A minibinder against a bacterial PIN domain protein

Target sequence: MIRAVADTHTLIWYLFEDKRLSRRAKQFIDIASEKGDQIGFSAISVIEIVYLIEKAKINPDTLTRLLEATAAEDAALVEIPVTGQIADRMRSAPRESIPDMPDRIVAATALNLHIPVISRDGRIKVSKLETIW

Starting binder sequence: DDERRRRRRLRKRRIVRNFFRRFLDFAARNGMSPEDAARFKALSAEALDNPDDVDADDFLQYISDPELRAEFLRRFRRFRRLLAEVD

Backbone model:
Amino acid sequence: MIRAVADTHTLIWYLFEDKRLSRRAKQFIDIASEKGDQIGFSAISVIEIVYLIEKAKINPDTLTRLLEATAAEDAALVEIPVTGQIADRMRSAPRESIPDMPDRIVAATALNLHIPVISRDGRIKVSKLETIW
Amino acid sequence: DDERRRRRRLRKRRIVRNFFRRFLDFAARNGMSPEDAARFKALSAEALDNPDDVDADDFLQYISDPELRAEFLRRFRRFRRLLAEVD
Repeated sequence: MIRAVADTHTLIWYLFEDKRLSRRAKQFIDIASEKGDQIGFSAISVIEIVYLIEKAKINPDTLTRLLEATAAEDAALVEIPVTGQIADRMRSAPRESIPDMPDRIVAATALNLHIPVISRDGRIKVSKLETIW
Repeated sequence: DDERRRRRRLRKRRIVRNFFRRFLDFAARNGMSPEDAARFKALSAEALDNPDDVDADDFLQYISDPELRAEFLRRFRRFRRLLAEVD
């Protein structure tokens, strides 16, 4: 069962044990994993990681590490495709509240699955959407 | 059946991975040398294949600091409990 959707930075910080990942977010992911559940991430986050690597903003090994983590037999991370249904759900995450398109897609993905988002600083704030940090 | 056994094995592997990852992160912040951490990590990789056979003493040989040893053992007890709850 997918318990939450991680935004792009949460995903990166989890993969690298980065101190910027909050204790609460790390515990949520680890507990879900230990219970046999999953943490989702949007396919848009993979694209964001490609762009961040090209801009030299993150470790160039980030994409390889993500793909290895999702390919493992015991993987707790699962990629969620961006479907037309998720695009339609973006109307519930309006640009006035969330100006960044990838953040809107992450919010729409979580709203469509009725699960929280793991995200720092409340950048993804929509009514009916719980944020874990 | 076969799917239930697979799920139990995968949960046990997740518990092993989380335990060693979290302890190594703690130990690195509390003075464990990079050399000892590398040996510790190599042993933990073997534990993924045999989660029920993990022996605390195999790992304690790489922890000389008494406070780190005590913290390892506290976390090891919780780890063993989580493994037992899978079965």

All structures and effects on binding described here are computed, so they are plausible estimates rather than measurements.

The first trial, R11H, is predicted to be a neutral change. Binder R11 hydrogen-bonds to the backbone of target E34 and lies against K35 and G36. Histidine bonds to the K35 backbone instead and stays against G36, so one polar contact appears to substitute for another. The starting design remains the template, the best design so far, on which each new mutation is made.

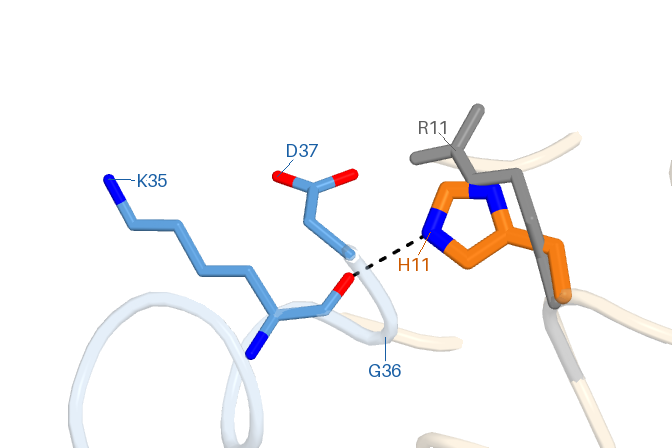
R11H beside target K35, G36 and D37, with the old side chain gray, the new one orange and target residues blue. Dashes in these pictures mark polar contacts in a single prediction; the description keeps to bonds found in a majority of the models.

The bottom line on R14Y is much poorer predicted binding. From the binder's first helix, R14 hydrogen-bonds to the target backbone at S33, G36, D37, D74 and A75, bridging separate stretches of chain. Tyrosine's hydroxyl presumably cannot replace the broad array of donors on a guanidinium group, and the variant has no reliable placement on the target.

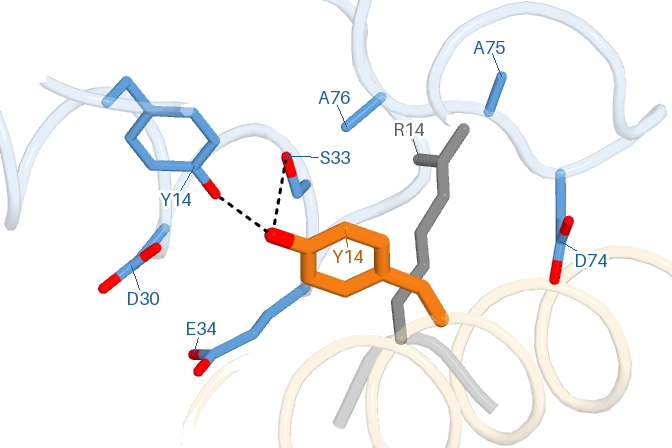
R14Y near target S33, E34, D74 and A75.

Modelling R14L suggests far weaker binding to the target. Leucine could in principle preserve some of arginine's packing against target G36 and D74, but its side chain offers the backbone no hydrogen bonds. No convincing complex emerges, and the template keeps R14.

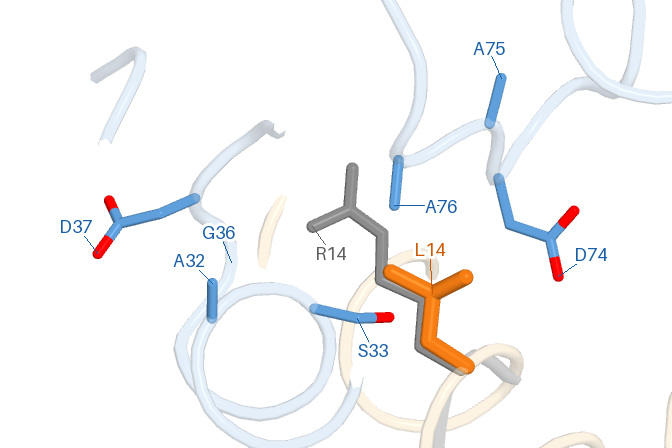
R14L among target S33, G36, D37 and D74.

With R14K, the binder's predicted hold on the target loosens sharply. Lysine keeps the positive charge, yet the binding geometry becomes uncertain. Charge alone therefore seems insufficient: bridging the target backbone around G36 and D74 probably takes arginine's reach and its flat, forked tip.

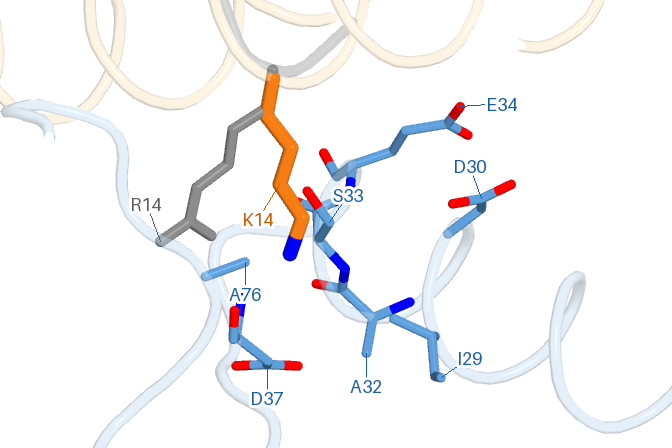
R14K alongside target S33, E34 and D37.

The change R11F is expected to make the hold much looser. Phenylalanine is a ring, like the tolerated histidine, but it cannot donate a hydrogen bond to the backbone of target E34 or K35. That difference may explain the loss, although the new contacts cannot be assigned with confidence.

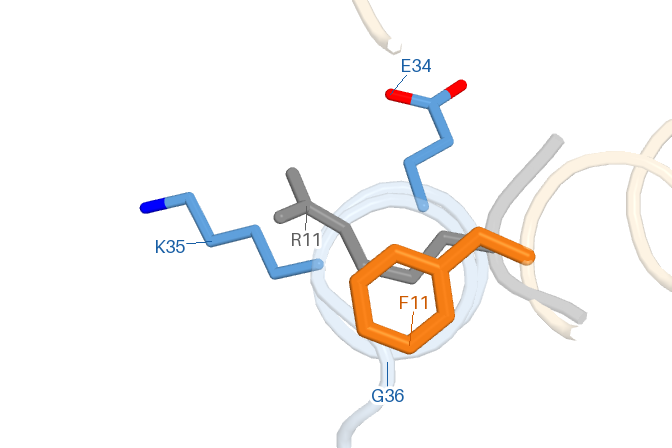
R11F next to target E34, K35 and G36.

R14M is predicted to give a far worse binder. Methionine is long and flexible, but it lacks both the charge and the donors that arginine presents to the target backbone. It yields no dependable bound structure, which suggests that filling this space is not enough.

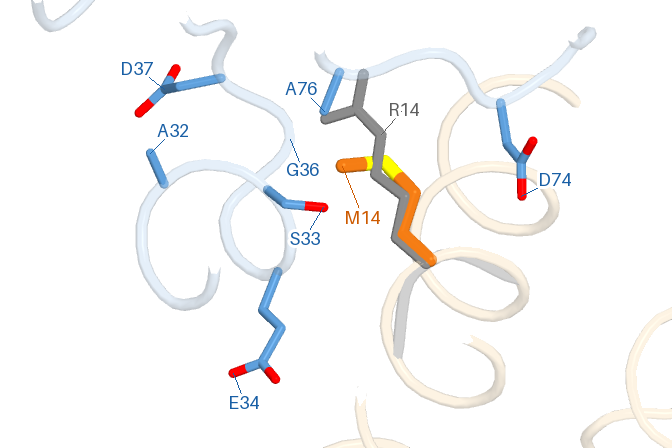
R14M with target S33, G36, D37 and D74.

For I15R, the computed verdict is much poorer binding. Binder I15 rests against target E34, where an arginine might seem able to form a salt bridge, but the variant finds no settled position. A compact hydrophobic side chain may fit better, or another positive charge may be unwelcome on this arginine-rich helix.

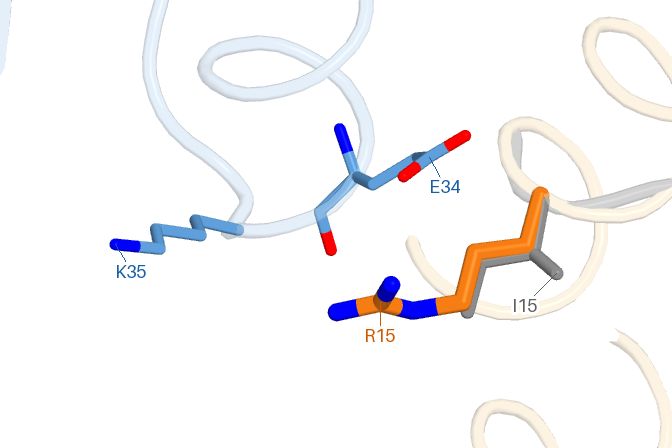
I15R beside target E34 and K35.

Modelling R11D points to far weaker binding. Aspartate is short, cannot donate arginine's hydrogen bond to the target E34 backbone, and brings a negative charge near target E34 and D37. The resulting complex is too uncertain to inspect, but the histidine, phenylalanine and aspartate results together fit a need for a donor at binder position 11.

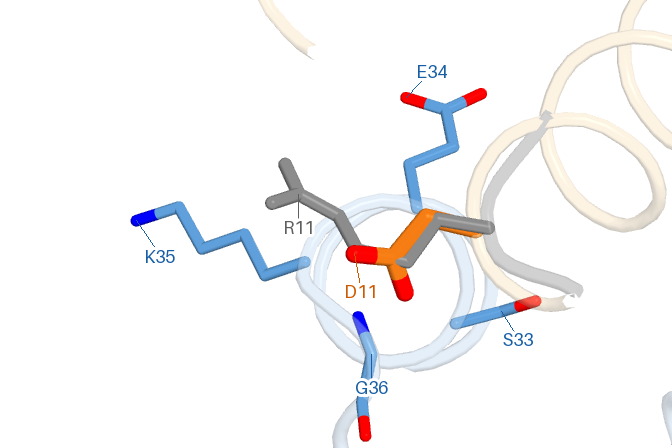
R11D near target S33, E34, K35 and G36.

With L10Y, the modelled hold loosens greatly. Binder L10 lies against E73 and D74 in a target loop. Tyrosine is larger and more rigid, and may not fit the space that leucine occupies, though there is no trustworthy structure to confirm this. The template is still the starting design.

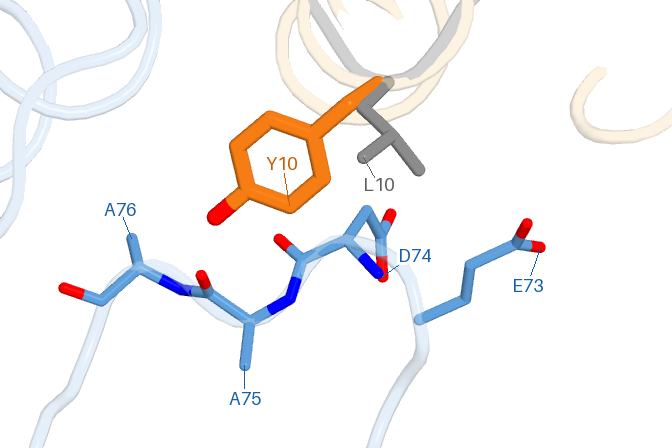
L10Y by the target loop from E73 to A76.

The change R17K is expected to make the hold much tighter. Binder R17 forms a salt bridge with target D74, and lysine keeps that bridge while also packing against the aspartate. The shorter side chain may let the helix sit more comfortably on the loop.

Other contacts shift as well. Binder R6 gains a salt bridge with target E73, while binder R11 gains one with target D37, moves its backbone hydrogen bond from E34 to K35 and stops packing against K35. Binder R14 loses its bond to the target S33 backbone. The benefit may thus come from a wider adjustment of the interface. The R17K variant becomes the template.

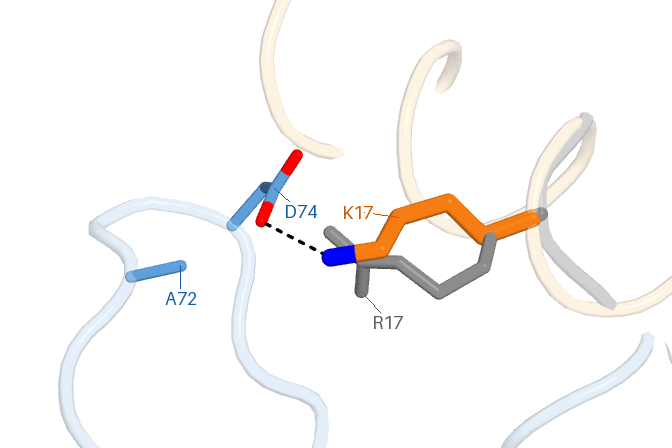
R17K with target A72 and D74.

The bottom line on L10R is a steep fall in predicted binding. The leucine's neighbors, target E73 and D74, are both acidic, yet arginine gives no credible complex. Binder R6, R13 and K17 already pair with those acids, so another charge may add little while sacrificing leucine's fit. As with tyrosine, greater size could also be a problem.

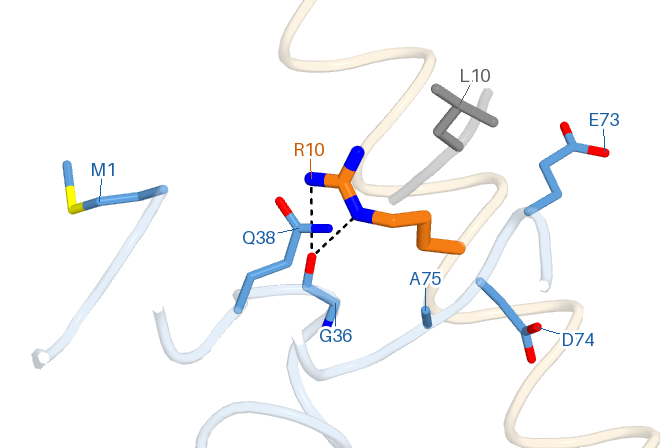
L10R among target Q38, E73, D74 and A75.

Modelling R14I suggests much poorer binding. In the current template, binder R14 hydrogen-bonds to the target G36 backbone and nestles against G36, Q38 and D74. Short, branched isoleucine cannot make that bond and probably cannot span those residues, and the binder's placement becomes unreliable.

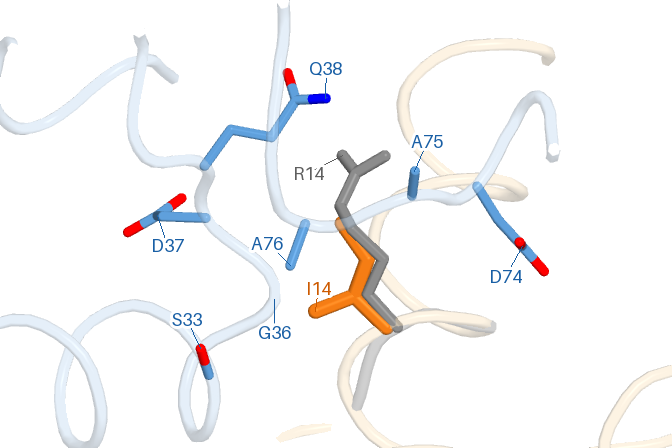
R14I near target G36, Q38 and D74.

With R78F, the predicted hold weakens greatly. R78 reaches from the binder's fourth helix to lie against target E34 and form a salt bridge with it. Phenylalanine supplies bulk but no partner for the carboxylate, and no well-defined complex results. The charge pair seems to be an important support outside the first helix.

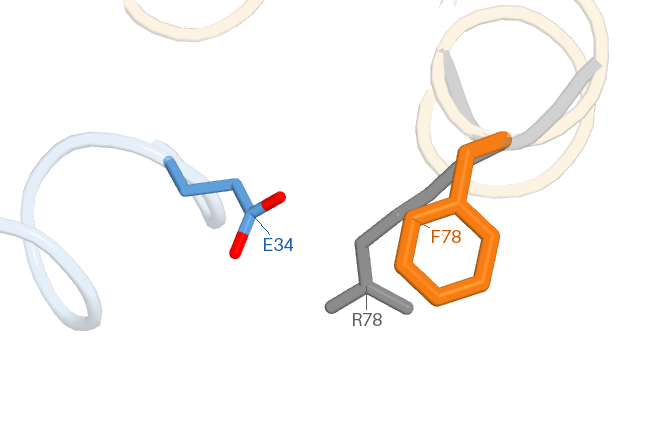
R78F beside target E34.

The change R14Y, now made alongside K17, is expected to leave the hold far looser. Arginine's contacts with target G36, Q38 and D74 again give way to an uncertain arrangement. The gain from R17K evidently does not make binder R14 dispensable.

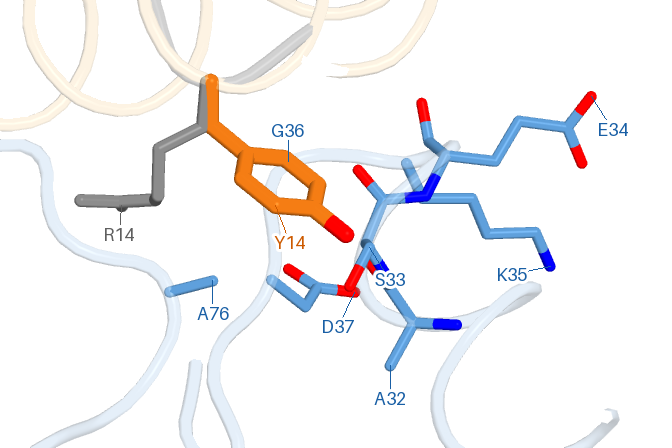
R14Y with target S33, G36 and D37.

N18D is predicted to give a much worse binder. Binder N18, which hydrogen-bonds to target E34 in the starting design, rests against target S33 in the template. Aspartate has almost the same shape but places a negative charge near target D30 and E34. Repulsion is a likely reason that it produces no reliable bound structure.

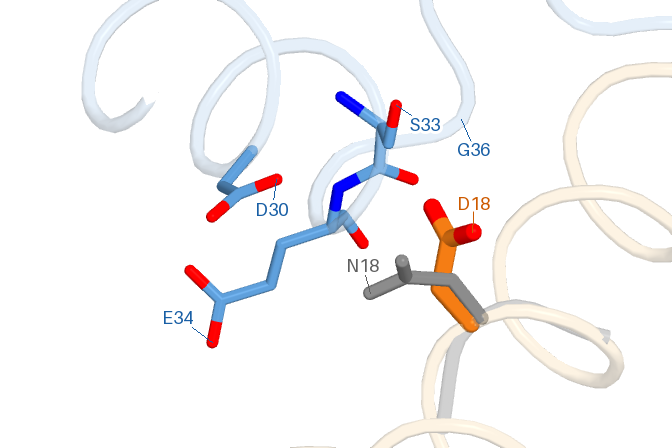
N18D near target D30, S33 and E34.

For L82N, the computed verdict is improved binding. Leucine on the binder's fourth helix touches target E34, whereas asparagine hydrogen-bonds to that residue's backbone. E34 lies near the end of a target helix, where carbonyl groups often lack partners, so an amide donor plausibly suits the site. Binder E85 also gains a salt bridge with target K35. L82N joins R17K in the template.

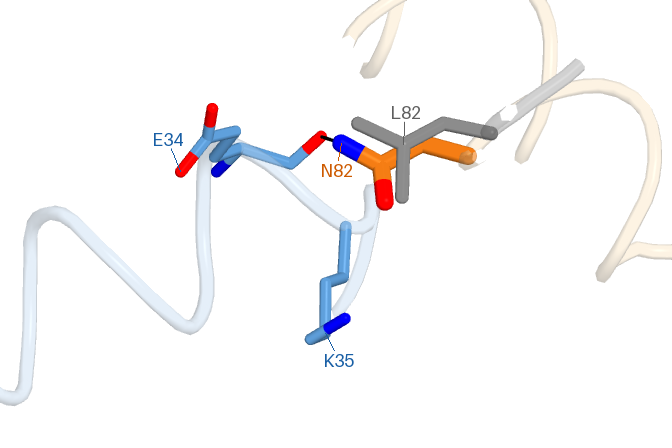
L82N next to target E34 and K35.

Modelling K17E suggests poorer binding to the target. Lysine's packing and salt bridge with target D74 disappear, and glutamate makes no persistent contact in their place. Since arginine and lysine both pair with D74, the charge reversal is the probable cause. The template keeps K17.

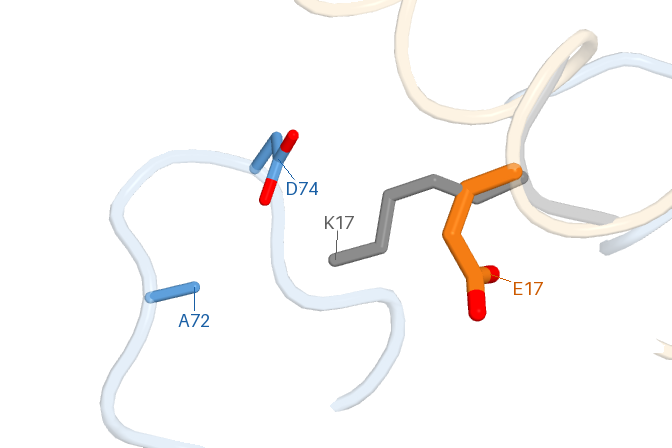
K17E with target A72 and D74.

With N18F, the binder's predicted hold tightens. Asparagine touches only target S33, while the phenyl ring spreads across D30, S33 and E34 on the target helix. Even acidic residues expose carbon atoms, and a neutral ring can presumably cover them without the repulsion that aspartate would meet. The gain comes although binder R22 now lies near the like charge of target K26. N18F is carried forward.

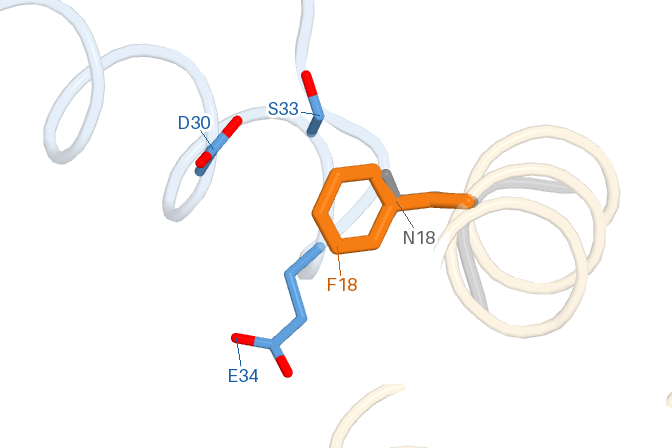
N18F alongside target D30, S33 and E34.

The best design overall combines R17K, N18F and L82N. It has a confidently modelled interface and is predicted to bind far better than the starting design.

Final binder sequence: DDERRRRRRLRKRRIVKFFFRRFLDFAARNGMSPEDAARFKALSAEALDNPDDVDADDFLQYISDPELRAEFLRRFRRFRRNLAEVD

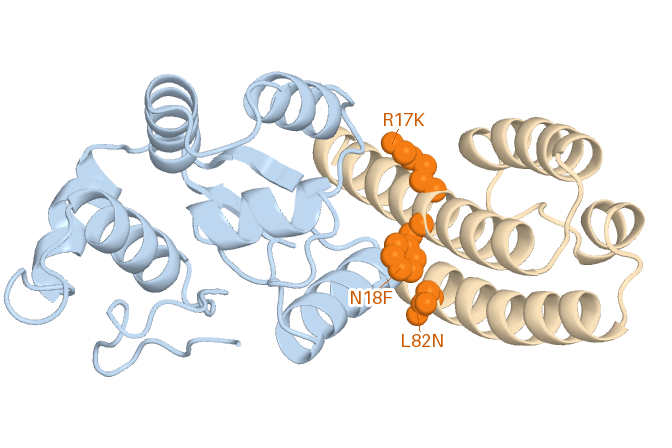
The final complex, with the target pale blue, the binder pale orange and the side chains that differ from the start as orange spheres.

The predictions favor a binder that lays a positively charged helix along this target's acidic residues and exposed backbone. Binder position 14 calls for arginine against target G36, Q38 and D74, and even lysine is a poor substitute. Position 11 appears to need a hydrogen-bond donor, either arginine or histidine. Position 17 does best with lysine against target D74, while binder R6, R9, R13 and R22 make further salt bridges whose importance is untested.

Between these charges, the predictions favor leucine at binder position 10, isoleucine at 15 and phenylalanine at 18. On the fourth helix, they favor arginine at 78 for the side chain of target E34 and asparagine at 82 for its backbone. They argue against acidic residues at binder positions 11, 17 and 18, against phenylalanine at 11 or 78, and against larger side chains at 10 or 15, even when an arginine there would face an acid on the target.